# A nanobody against a Nitrospira carrier domain

A glutamate stands near the end of one helix in this carrier domain-containing protein from Nitrospira sp., its charge set between nonpolar leucines and an acidic stretch of chain. The binder is a nanobody (VHH), numbered sequentially rather than by an antibody scheme.

Target: MVNNAIEERVREIILERVPKSRKEGLGSTDQLLSGGLLDSLGILDVVTILEQTFDLTVDDEELVPENFESIESISAFIHKKRGAAESGPSKDV

Starting nanobody: EVQLVESGGGLVQAGGSLRLSCVASGISPRLRYAAWYRQPPGNERDWVATILLRETKYADSVKGRFTVSRDNAKNTLYLQMNSLEPEDTATYYCWDGIREIWGQGTLVTVSS

All structures and outcomes here are computed, with each effect resting on a prediction model's score for the interface rather than on measurement.

Initially, the binder's CDR1 loop places I27 and S28 against target Q52, and Y33 against target L41. Its R30 and R32 hydrogen-bond to the backbone of target V58, and R32 also pairs with that glutamate, E51. Each design is built from and compared with the template, the best sequence so far.

## CDR1 and the target helix

Problem 1. What does S28H/I98V do to the starting nanobody?

Solution. It is predicted to be beneficial and becomes the template. Binder S28 only rests against target Q52, whereas H28 hydrogen-bonds to D55 and the backbones of E51 and L56, and nestles against all four. Its polar ring seems suited to this helix end. In CDR3, V98 keeps isoleucine's contact with target L44 and adds D45, so either edit may contribute.

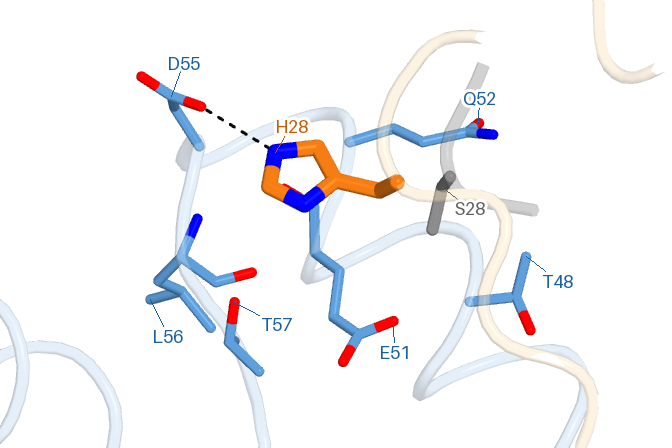
S28H near target E51, Q52, D55 and L56, with the old side chain gray, the new one orange and the target blue. Only one of the repeated predictions is pictured each time, with dashes for its possible hydrogen bonds; a bond that most other predictions lack is treated as absent in the text.

Problem 2. How does H28K/R32Y/V98L compare?

Solution. It is far inferior by the score, and the model cannot place it reliably. Lysine lacks the ring of H28, while tyrosine cannot replace the salt bridges from R32 to target E51 and D60. Either loss could matter.

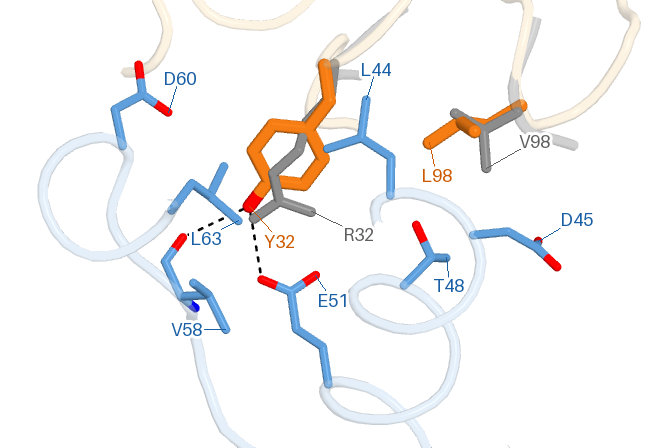
R32Y and V98L near target L44, D45, E51 and D60.

Problem 3. What follows from R32K with L52V in CDR2?

Solution. This is a predicted loss. K32 keeps the salt bridge to target E51 and lies against L44 and V47, but loses D60 and the V58 backbone bond. Arginine's broader charged tip probably serves more partners. Binder position 52 only grazes target L44 either way.

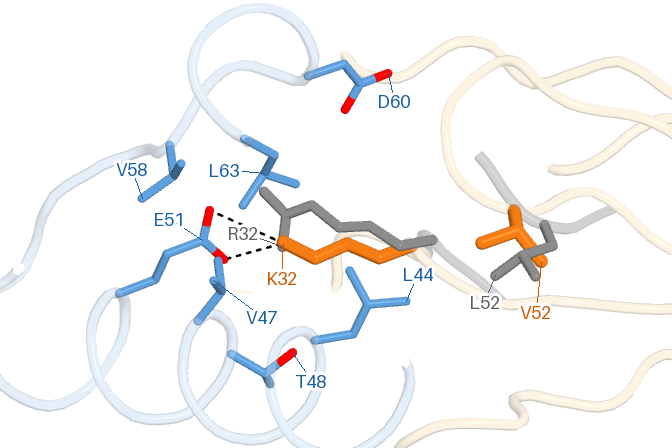
R32K and L52V near target L44, V47, E51 and V58.

Problem 4. What is the effect of H28S/R54Y/V98F?

Solution. It is predicted to be severely damaging, with no dependable binding arrangement. The edits remove the H28 ring, neutralize the CDR2 partner of target E61 and add bulk beside target L44. The starting nanobody docks with S28, so that reversion alone may not explain the result.

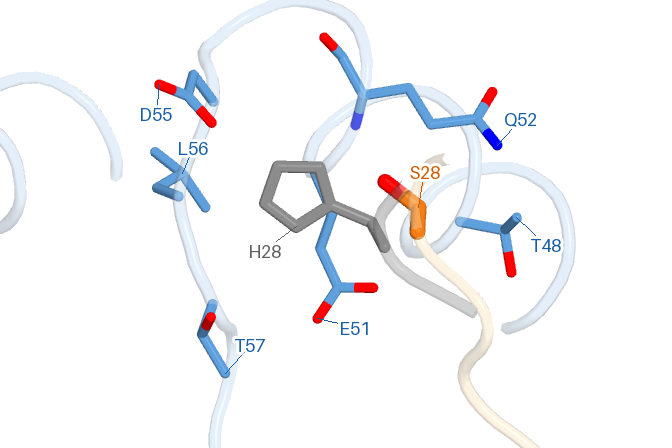
H28S, overlaid on the template's pose, near target E51, Q52 and D55.

## Contacts along the target loop and helices

Problem 5. How does R30H/V98L fare?

Solution. The pair is less likely to bind, by the model. H30 gives up arginine's bond to the target V58 backbone, instead bonding to E51 and touching T57. L98 meets target L44 and D45 just as valine does, which makes position 30 the likelier cause.

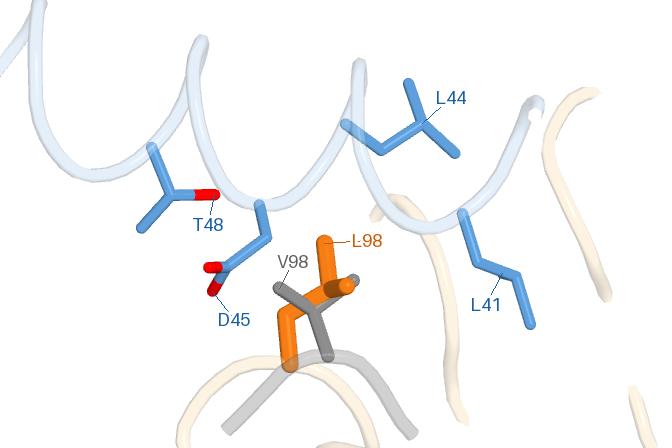
V98L near target L44, D45 and T48.

Problem 6. What happens with H28R/R30Y?

Solution. A large predicted loss results, and the docking is uncertain. Arginine at 28 suits the acidic surroundings in charge, but may not reproduce histidine's compact fit. Y30 also removes the arginine that bonds to target V58.

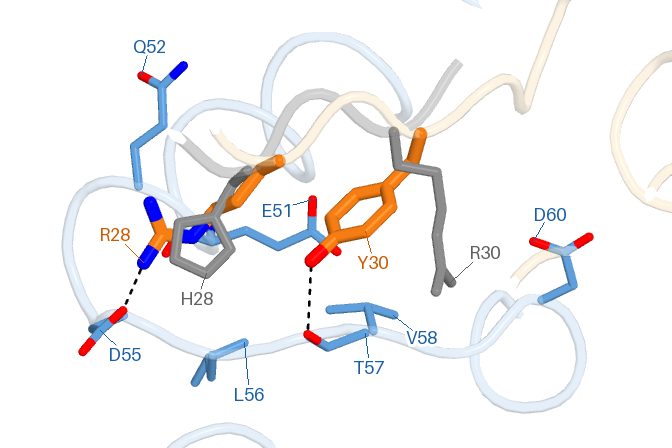
H28R and R30Y near target E51, D55 and V58.

Problem 7. Where does I27L/H28R/R99T stand?

Solution. It is greatly inferior by the score, without a trustworthy pose. In the template, binder I27 merely brushes target Q52, and R99 brushes T48 and Q52. Losing the hydrogen bonds of H28 is therefore the leading suspect.

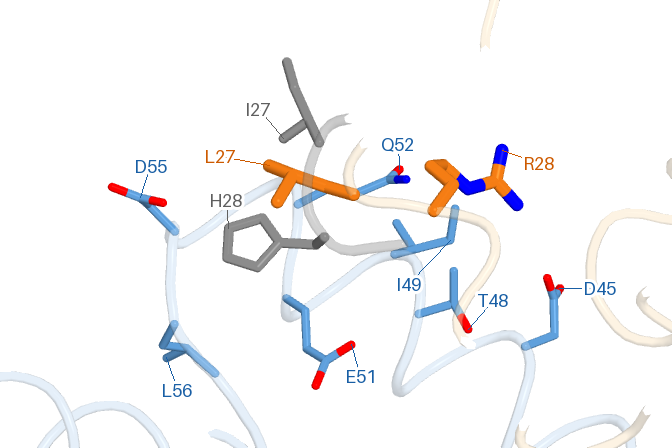
H28R and I27L, overlaid on the template's pose, near target E51, Q52 and D55.

## CDR2 and the interface rim

Problem 8. What does L52I/L53H do?

Solution. It is predicted to be deleterious. Binder position 52 still skims target L44. H53 presses against target D60 and L63, and R32 gains V47, but V98 loses L44 and D45. Closer contact in CDR2 may come at the expense of CDR3.

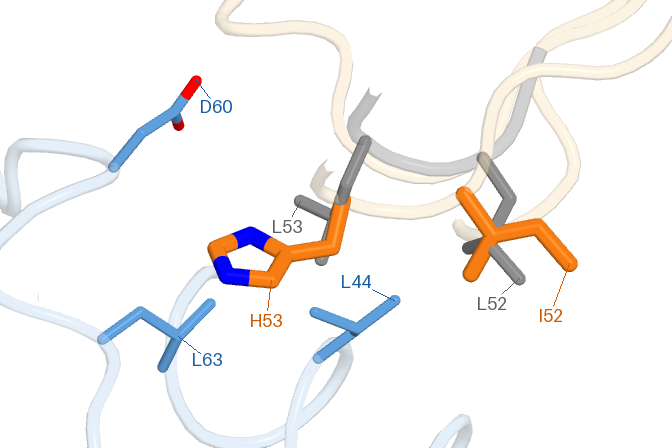
L53H and L52I near target L44, D60 and L63.

Problem 9. How does I27L/K57E/E100K perform?

Solution. The design is superior by the score, and all three edits carry forward. Binder position 27 still only grazes target Q52, while 57 and 100 have no lasting contact before or after. The contacts do not explain the gain.

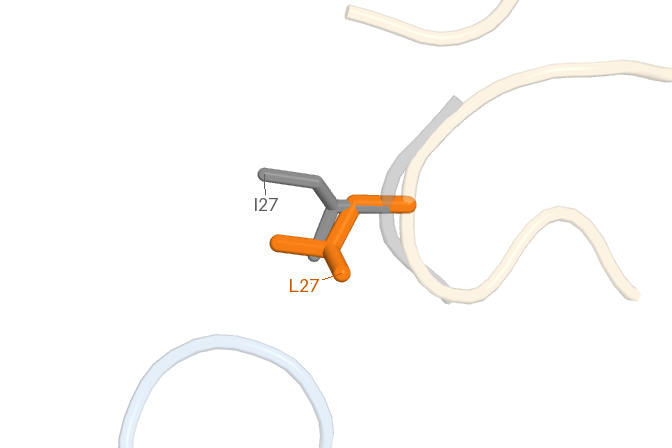
I27L, with no target residue close enough to be drawn.

Problem 10. What comes of L53I with G97Y in CDR3?

Solution. The pair is predicted to be advantageous and joins the template. I53 settles against target D60, which leucine only skims; position 97 stays marginal to target L41. Binder R30 trades its salt bridge with D60 for one with D59 and regains the V58 backbone bond, while R32 loses its D60 bridge. This rearrangement may help, though neither edit is isolated.

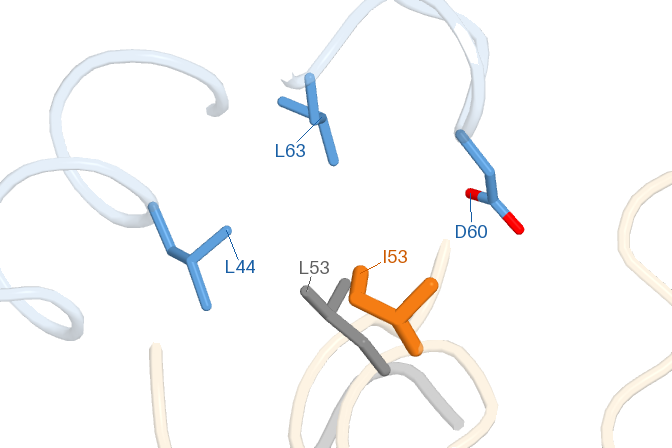
L53I near target L44, D60 and L63.

## Partners of the target's acidic residues

Problem 11. How does H28N/R54Y compare?

Solution. It is much less likely to bind, by the model, which finds no convincing placement. Asparagine can hydrogen-bond but lacks the ring that H28 sets against target E51, Q52, D55 and L56. Tyrosine cannot keep the R54 salt bridge to target E61. Both may contribute.

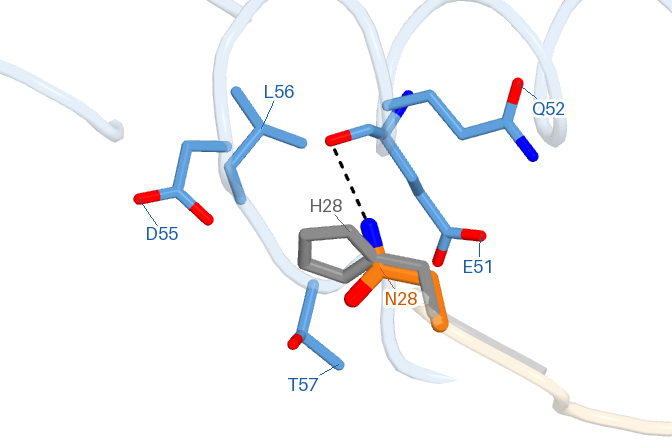
H28N near target E51, Q52, D55 and L56.

Problem 12. What is the result of R32Q/R99L?

Solution. The predicted loss is large and the pose unresolved. Binder R99 hardly reaches target T48, whereas R32 holds both E51 and the V58 backbone. Glutamine is shorter and uncharged, so it probably cannot fill that double role.

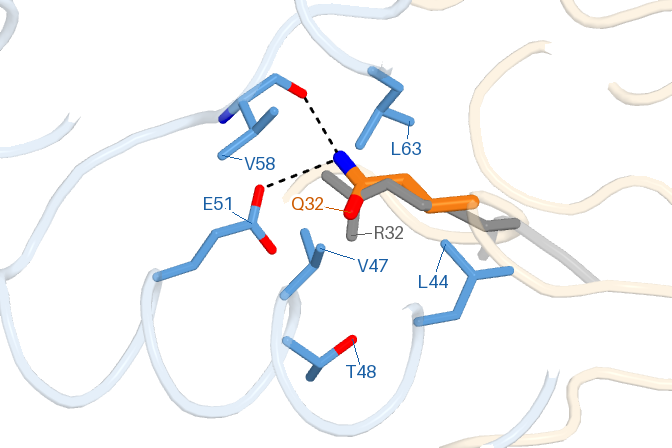
R32Q near target L44, E51 and V58.

Problem 13. How does L27V/R30T/R54K fare?

Solution. It is inferior by the score. K54 preserves the salt bridge to target E61, and V27, like leucine, just brushes target Q52. T30 loses both V58 and D59, so the shortened, neutral side chain is the likeliest cause.

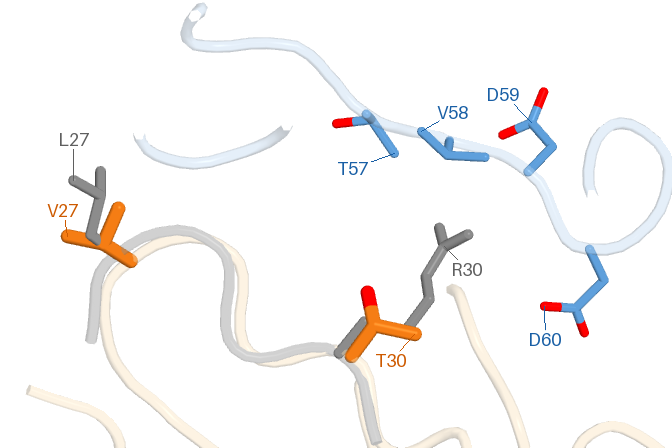
R30T and L27V, with target T57, V58, D59 and D60.

Problem 14. What does R30G/R32Q do?

Solution. It is predicted to be highly deleterious, and no reliable complex emerges. Both arginines that bond to the target V58 backbone are gone, along with the charges facing D59 and E51, plausibly leaving CDR1 poorly anchored.

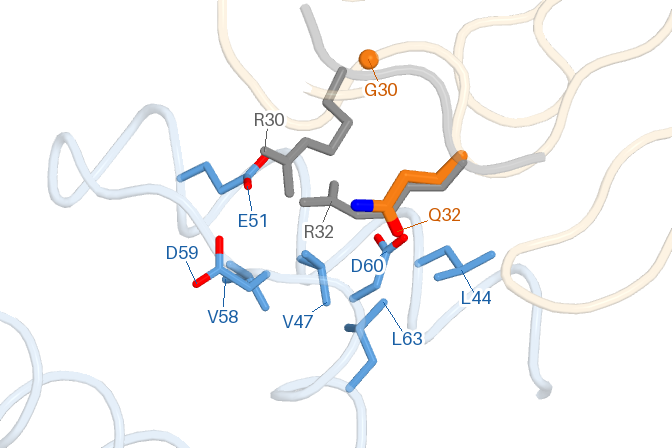
R32Q and R30G, overlaid on the template's pose, near target E51, V58 and D59.

## The flanks of CDR1

Problem 15. What follows from L27Y/R30L?

Solution. This design is far less likely to bind, by the model. Y27 gains a hydrogen bond to target D55, but nonpolar L30 loses V58 and D59, and binder H28 loses its bond to the L56 backbone. The new bond apparently cannot compensate.

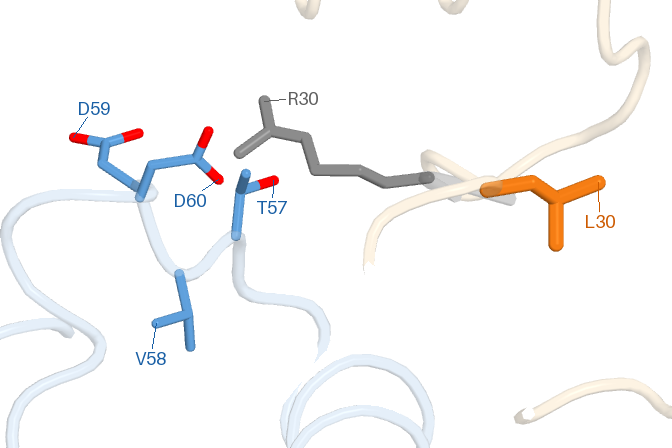
R30L near target V58, D59 and D60.

Problem 16. Where does R30N/Y33K/R99F stand?

Solution. It is predicted to be very damaging, with uncertain docking. N30 cannot form a salt bridge to target D59, and K33 replaces a ring lying against target L41 and L44 with a charged chain. These seem likelier causes than the edit at peripheral position 99.

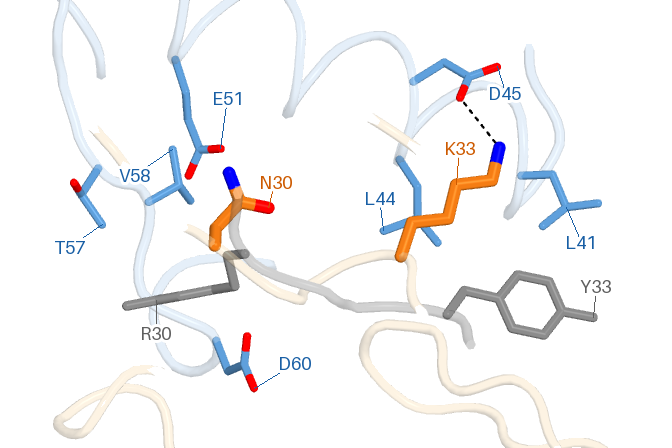
R30N and Y33K near target L41, L44 and V58.

Problem 17. How does Y33R/K100N perform?

Solution. It scores as far inferior, and the model settles on no credible pose. Binder K100 only skims target L41, while Y33 covers L41 and L44. Those leucines probably prefer an aromatic face to a charge.

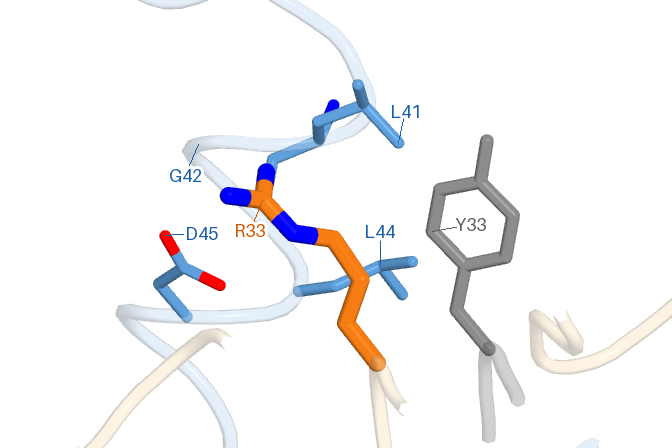
Y33R near target L41, L44 and D45.

## What the target asks of a binder

Design 10 is the best overall, carrying I27L/S28H/L53I/K57E/G97Y/I98V/E100K. It is far superior to the start by the score, though its predicted interface is only moderately confident.

Final nanobody: EVQLVESGGGLVQAGGSLRLSCVASGLHPRLRYAAWYRQPPGNERDWVATILIRETEYADSVKGRFTVSRDNAKNTLYLQMNSLEPEDTATYYCWDYVRKIWGQGTLVTVSS

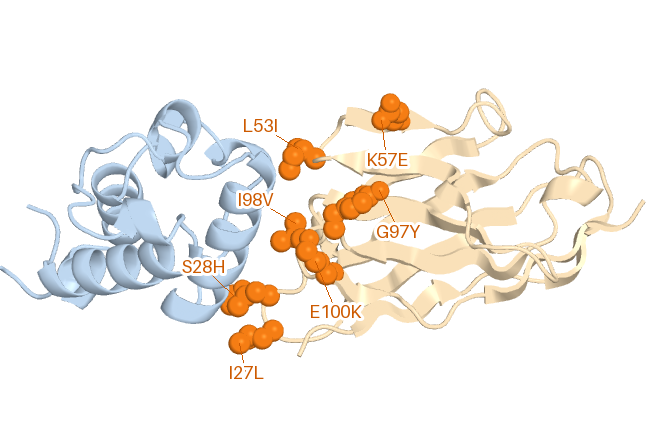
The final complex, with the target pale blue, the binder pale orange and side chains that differ from the start as orange spheres.

No edit is tested alone, so these preferences are inferences. The predictions favor histidine at binder position 28, fitted against target E51, Q52, D55 and L56. They favor arginines at 30 and 32, which share the target V58 backbone and pair with D59 and E51 respectively. Binder R54 supplies positive charge for target E61, a bridge that lysine also makes. Target D60 meets binder I53 and the framework residues R70 and N72.

For the target's leucines, the predictions favor aromatic Y33 over L41 and L44, with compact, nonpolar V98 beside L44 and D45. They argue against replacing H28, shortening or neutralizing the CDR1 arginines, or putting a positive charge at 33, even though much of the site is acidic.